# Tuning a nanobody against a Bacillaceae RNA-binding protein

The target is an RNA-binding protein from Bacillaceae: MNNRKKIPLRKCIGTGEMKPKKEMIRIVRSKEGEVSIDPTGKKSGRGAYLSLSEEAINAAKKKNSLSNHLDADVPASIYDELLELAAKEKK

The starting binder is a nanobody (VHH): QVQLVETGGGLVQPGGSLKLSCAASGSISSFDLLGWYRQAPGKQRELVATMLGGISFISEDSVKGRFTISRDNAKNTVYLQMNSLKPEDTAVYYCNAENFDYDDPEYWGQGTQVTVSS

In silico complex, binder last:
Amino acid sequence: MNNRKKIPLRKCIGTGEMKPKKEMIRIVRSKEGEVSIDPTGKKSGRGAYLSLSEEAINAAKKKNSLSNHLDADVPASIYDELLELAAKEKK
Amino acid sequence: QVQLVETGGGLVQPGGSLKLSCAASGSISSFDLLGWYRQAPGKQRELVATMLGGISFISEDSVKGRFTISRDNAKNTVYLQMNSLKPEDTAVYYCNAENFDYDDPEYWGQGTQVTVSS
């Protein structure tokens, strides 16, 4: 019984793996069409979650899954920023 | 129950610097998100900076390169270093902490006033 915490899970758009939100970053397209990184998960718009790992980021880039899901072009700068963040997060 | 208390606000001339501190009554390492928001008179509260785990984000181009968020887990304290301050940075600054867990509450401090004026 219990004090068990309920941790929300989301599908990683790169690998398809279900993971806790706290291990991933949200990328959002605003109603105006701007694509940005959303660390709080609170920005308005269509969003997707992606694990902060080189593997997941490169998989999403290769599959174009983020652009397809957001129905928008994802600037290369977004992928560059995500890879930079993944490098900071690594172990 | 965690309490957050902001300090370090005050009156500063344009071009000046302030370092805000947010002291937590409990461990800050257990929070998924730690952040600073601000609210100027007549405006809605806006995100300034946040940390997701160990990764920092600055929310707006207008403060990018001038503000830095950091933390000291041993002191259970979150900081906002503000450099090159401008009159438009005048606001009440609030510390925020939360988890993504469905049942965990979001915590806010009472705020600290920052005024940038000659």
């Amino acid at each position: 019984m219990n004090n068990r915490k309920k941790i929300p899970l989301r599908k990683c758009i790169g690998t398809g793996e279900m993971k806790p939100k706290k291990e991933m970053i949200r990328i959002v397209r605003s109603k105006e069409g701007e694509v940005s990184i959303d660390p709080t998960g609170k920005k308005s718009g269509r969003g997707a979650y992606l694990s902060l790992s080189e593997e997941a980021i490169n998989a999403a880039k290769k599959k174009n899954s983020l652009s397809n899901h957001l129905d928008a072009d994802v600037p290369a700068s977004i992928y560059d920023e995500l890879l930079e963040l993944a490098a900071k997060e690594k172990k | 129950q965690v309490q957050l208390v902001e300090t370090g606000g005050g009156l500063v001339q344009p071009g000046g610097s302030l370092k805000l501190s947010c002291a937590a009554s409990g461990s800050i390492s257990s929070f998924d998100l730690l952040g600073w928001y601000r609210q100027a008179p007549g405006k809605q509260r806006e995100l300034v900076a946040t940390m997701l785990g160990g990764i920092s984000f600055i929310s707006e181009d207008s403060v990018k390169g001038r503000f830095t968020i950091s933390r000291d887990n041993a002191k259970n304290t979150v900081y906002l270093q503000m450099n090159s301050l401008k009159p438009e940075d005048t606001a009440v600054y609030y510390c925020n902490a939360e988890n993504f867990d469905y049942d965990d509450p979001e915590y806010w401090g009472q705020g600290t006033q920052v005024t940038v004026s000659s």

The site on the target has a hydrophobic patch formed by I25 on a strand, P39 in a loop and L85 on a helix. Around it lie T40, E89 and several lysines, including K5, K21, K22 and K42. The nanobody's CDR2 covers the patch, CDR3 faces the lysines, and CDR1 touches target K22 and T40.

All structures and binding effects here come from computation, not from measurement. Numbering is sequential along each chain and follows no antibody scheme. Each variant is made from, and compared with, the best design so far, called the parent. Changes are always in the binder.

## CDR3 and the helix contact

Variant 1 combines F100Q and D101Y, and it underperforms the starting design in silico. In the parent, F100 rests against target K21 and K22, and D101 against target K5. The variant has no reliably predicted placement. Glutamine may be a poor substitute for a ring lying along lysine side chains, but the two changes are not separated.

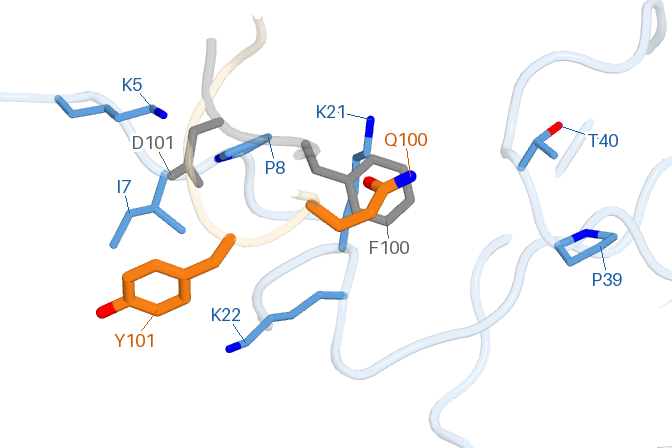
F100Q and D101Y near target K5, K21 and K22, with old side chains gray, new ones orange and target residues blue. Dashes in these pictures mark polar contacts in a single prediction; the discussion ignores those that don't recur across predictions.

Variant 2, I55L, is expected to be a stronger binder and becomes the parent. Isoleucine touches target E89, whereas leucine meets L85 and K88 on the same helix. Moving the branch point one carbon outward probably lets the side chain reach the edge of the hydrophobic patch.

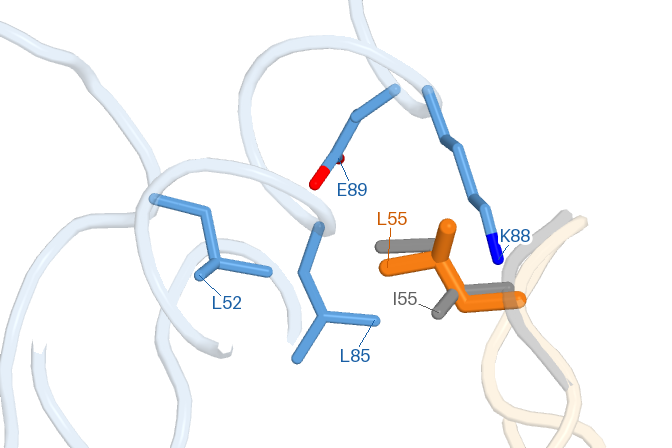
I55L beside target L85, K88 and E89.

With F100E and Y102H, variant 3 is far less likely to bind, by the model. The parent's Y102 touches target K6 and P8 and makes a backbone hydrogen bond with K6. The new residues cannot be placed with confidence. As in variant 1, a polar side chain replaces the ring at 100, which suggests that the ring matters.

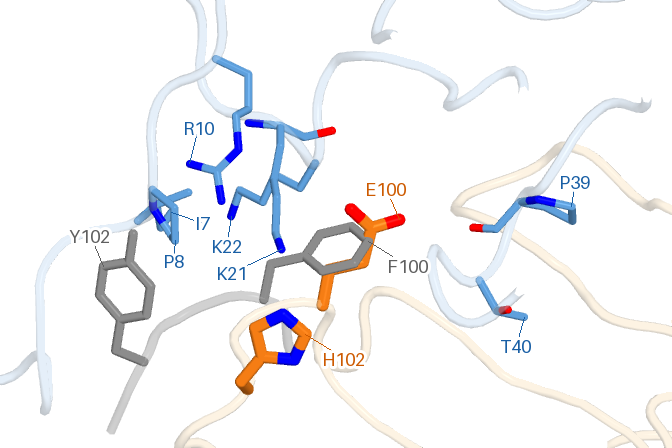
F100E and Y102H with target P8, K21 and K22.

## The hydrophobic patch

Variant 4 carries F57L and E98Y and underperforms heavily in silico. The parent's F57 spans target I25, P39 and L85, while its E98 forms a salt bridge with target K42. No dependable complex emerges. Either the smaller hydrophobic side chain or the missing charge could be responsible.

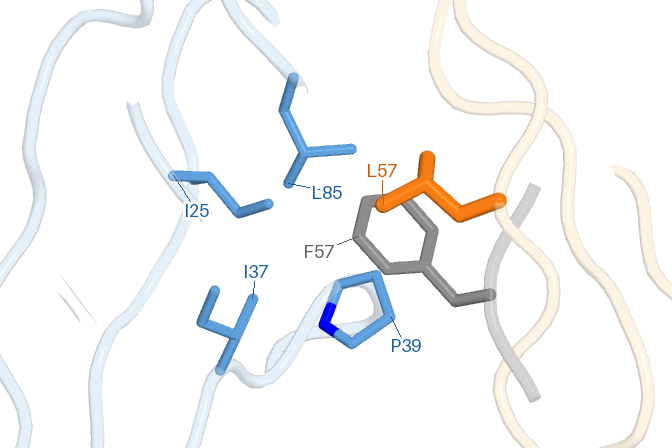
F57L among target I25, P39 and L85.

T50V and F57P give variant 5, which is expected to be a much weaker binder. In the parent, T50 sits against target P39 and T40. Valine removes its hydroxyl, while proline removes both the aromatic ring and the backbone NH at 57. This may distort CDR2, though the variant's own contacts are uncertain.

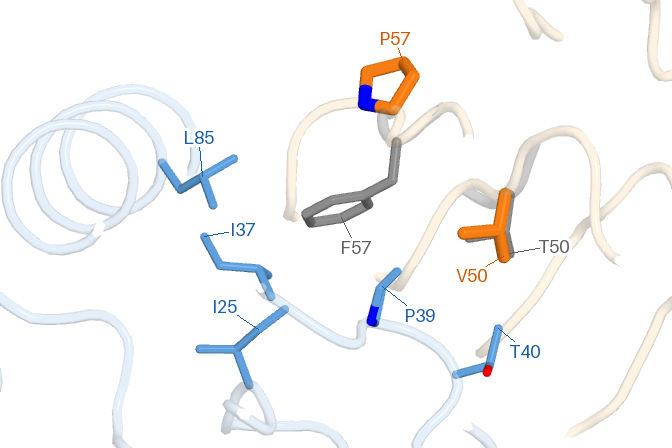
T50V and F57P, overlaid on the parent's pose, with target I25, P39, T40 and L85.

Variant 6 pairs D32E with F57W, and the model finds it much less likely to bind. Each change enlarges a side chain: D32 touches target K22, and F57 covers the patch. The docking becomes uncertain. Position 57 may need phenylalanine's particular shape, but D32E could also contribute.

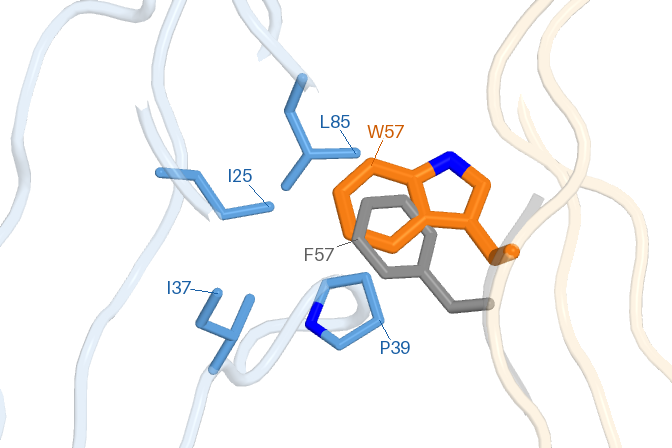
F57W, overlaid on the parent's pose, with target I25, P39 and L85.

## Around target K22 and the C-terminus

Variant 7 introduces L52K and G54R and outperforms the parent in silico, so both are kept. Binder L52 only grazes target M24, I25 and P39. Lysine instead lies against target K22 and hydrogen-bonds to the backbone of K22 and M24. G54 has no lasting contact, whereas arginine bonds to the backbone of the target's terminal K91. Long hydrogen-bond donors seem to suit these carbonyls, even on a lysine-rich surface. Binder D101 meanwhile loses its contact with target K5.

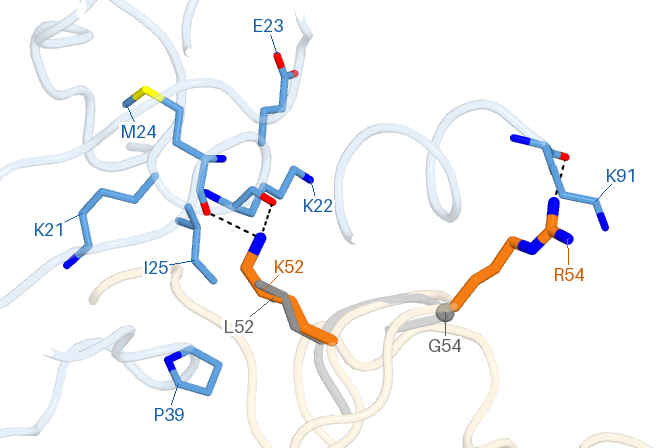
L52K and G54R with target K22, M24 and K91.

Variant 8, with D32T and F100W, is more likely to bind, by the model, and takes over as parent. T32 still touches target K22, and W100 keeps the contacts that F100 now has with target K21, K22 and T40. Binder D101 gains a salt bridge with target K22. The broader ring and this new pairing are plausible reasons, but neither change can be credited alone.

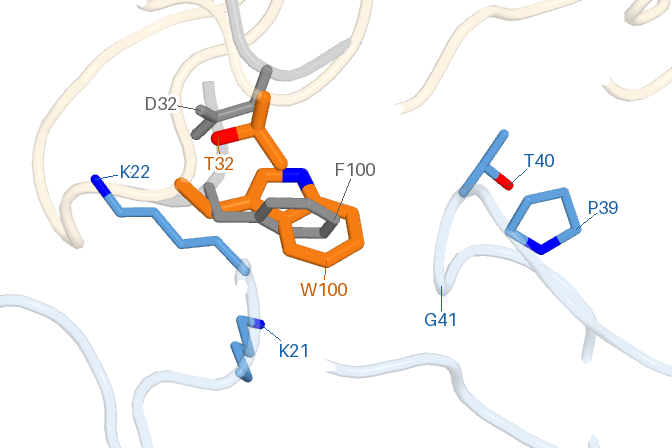
D32T and F100W with target K21, K22 and T40.

## The flanks of CDR3 and the edge of CDR2

N99D and P105A, in variant 9, yield what is expected to be a far weaker binder. Neither position holds a steady contact with the target before or after, so the contacts do not explain the result. An effect on the shape of CDR3 is possible.

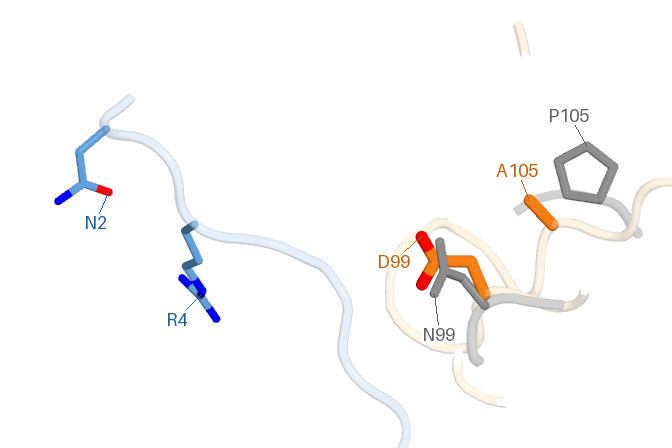
N99D and P105A with target N2 and R4.

Variant 10 makes the changes L55R and F57Y and underperforms by a wide margin in silico. The parent's L55 lies along target L85, K88 and E89, next to F57 on the patch. The variant finds no convincing placement, perhaps because both changes bring polar groups to a hydrophobic surface.

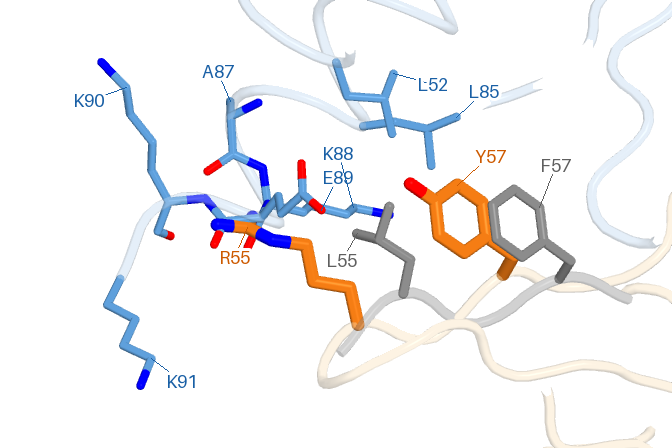
L55R and F57Y, overlaid on the parent's pose, with target L85, K88 and E89.

Carrying N99S and D101E, variant 11 is much less likely to bind, by the model. The salt bridge from D101 to target K22 disappears, and the longer glutamate only brushes target K5, K6 and I7. Binder W100 also loses target T40. Position 99 still makes no steady contact, although an indirect role would fit variant 9 too.

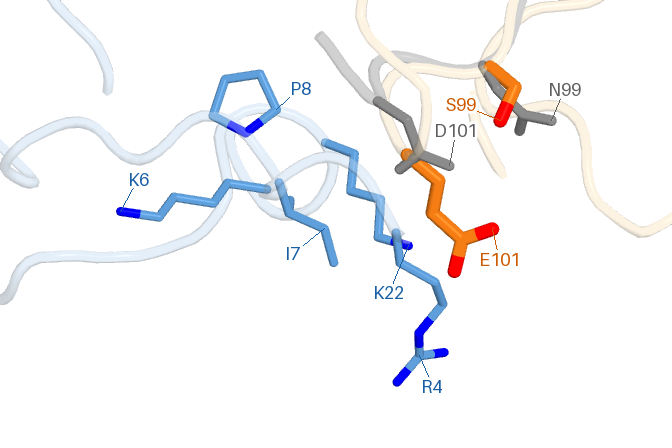
N99S and D101E with target K6, I7 and K22.

Variant 12, R54S, performs about the same in silico, and the parent keeps R54. In this parent, arginine touches target E89 and K91, with its charge close to that of K91. Serine only skims target K88 and E89. Lost contact and relieved repulsion may roughly cancel.

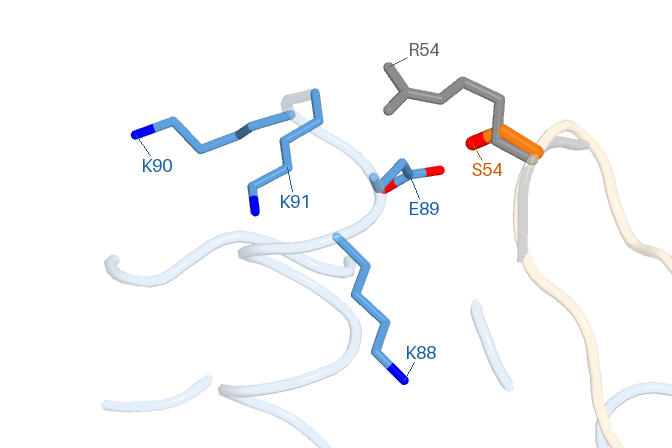
R54S near target K88, E89 and K91.

Variant 13 is L55R alone and is expected to bind much more weakly. Leucine's fit against target L85, K88 and E89 gives way to an uncertain complex, plausibly because a positive charge is unwelcome beside L85 and K88. This change could account for variant 10, leaving the effect of F57Y unknown.

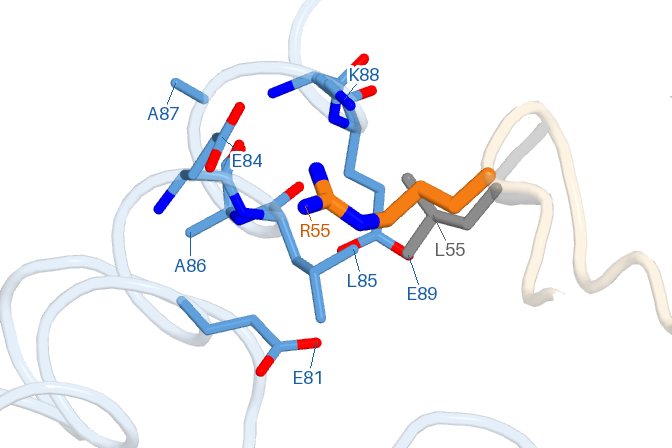
L55R, overlaid on the parent's pose, with target L85, K88 and E89.

## The target's N-terminal segment and the periphery

Variant 14 joins L33Y with Y102R and sharply underperforms in silico. In the parent, L33 touches target T40 and Y102 now leans on target K5. The variant's position cannot be trusted. Tyrosine might crowd T40, or arginine might be repelled by the target's basic N-terminal segment.

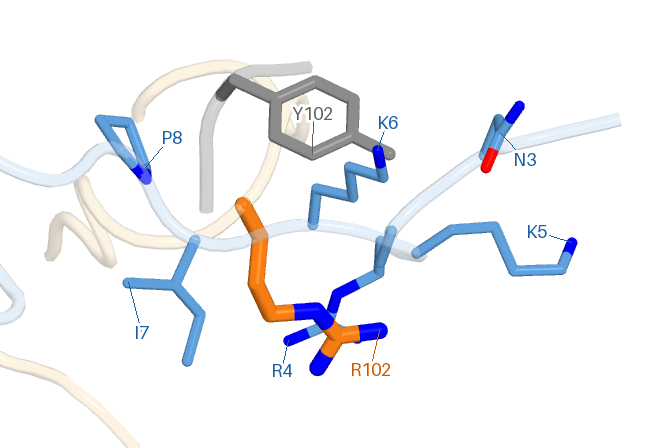
Y102R, overlaid on the parent's pose, with target R4, K5 and K6.

With Y102K, variant 15 is about as likely to bind as the parent, by the model, and is not carried forward. Contact moves from target K5 to K6 and includes a hydrogen bond between backbones, which needs no particular side chain. Positive charge is tolerated here, making L33Y the likelier problem in variant 14, although arginine may behave differently from lysine.

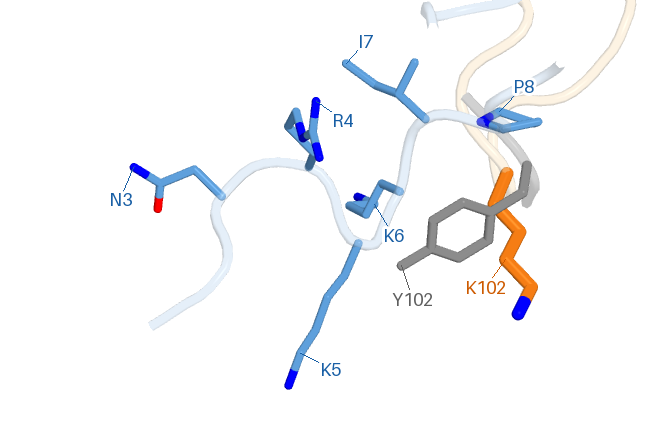
Y102K beside target K5 and K6.

Variant 16 combines S56A and P105A; it outperforms the parent in silico and replaces it. Neither position has a persistent target contact in either design, so the contacts offer no explanation. Since P105A is acceptable here, suspicion for variant 9 shifts toward N99D.

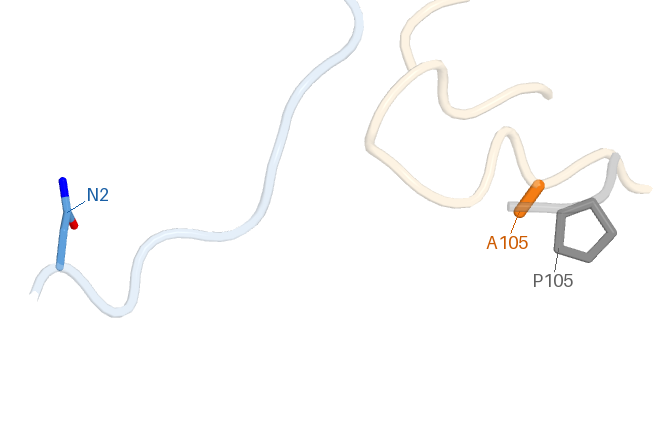
P105A with target N2.

## The whole interface

The best design overall is variant 16, carrying D32T, L52K, G54R, I55L, S56A, F100W and P105A: QVQLVETGGGLVQPGGSLKLSCAASGSISSFTLLGWYRQAPGKQRELVATMKGRLAFISEDSVKGRFTISRDNAKNTVYLQMNSLKPEDTAVYYCNAENWDYDDAEYWGQGTQVTVSS

It is expected to be a much stronger binder than the starting design, and its interface is predicted with confidence. The framework also takes part, with binder Y37 hydrogen-bonding to target K42 and binder L47 touching target T40.

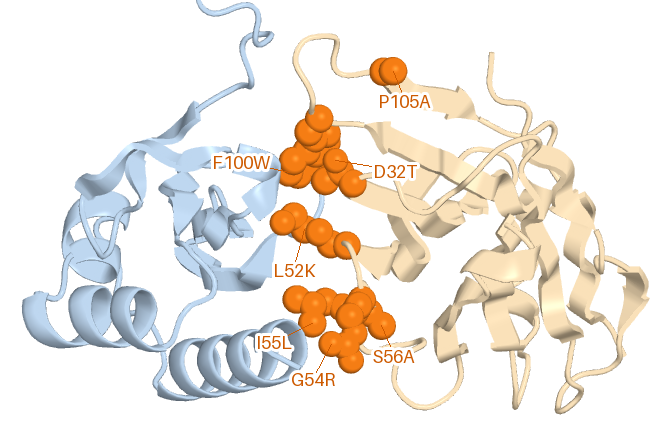
The final complex, with the target pale blue, the binder pale orange and side chains that differ from the start as orange spheres.

## What this target wants

The predictions favor close hydrophobic cover of target I25, P39 and L85, supplied by phenylalanine at binder position 57 and leucine at 55. They also favor an aromatic ring at 100 against target K21 and K22, with tryptophan there and threonine at 32 in the best design.

Around this core, the favored binder has a long donor, K52, reaching the backbone of target K22 and M24. Its acidic residues pair with lysines: D101 with target K22, and E98 and E106 with target K42. Binder positions 54 and 102 appear more forgiving, accepting serine and lysine respectively.

The clearest thing to avoid in the binder is arginine at 55. Replacing F57, E98, N99 or D101, putting glutamine or glutamate at 100, and enlarging L33 also look unfavorable in the predictions, though that evidence comes only from paired changes.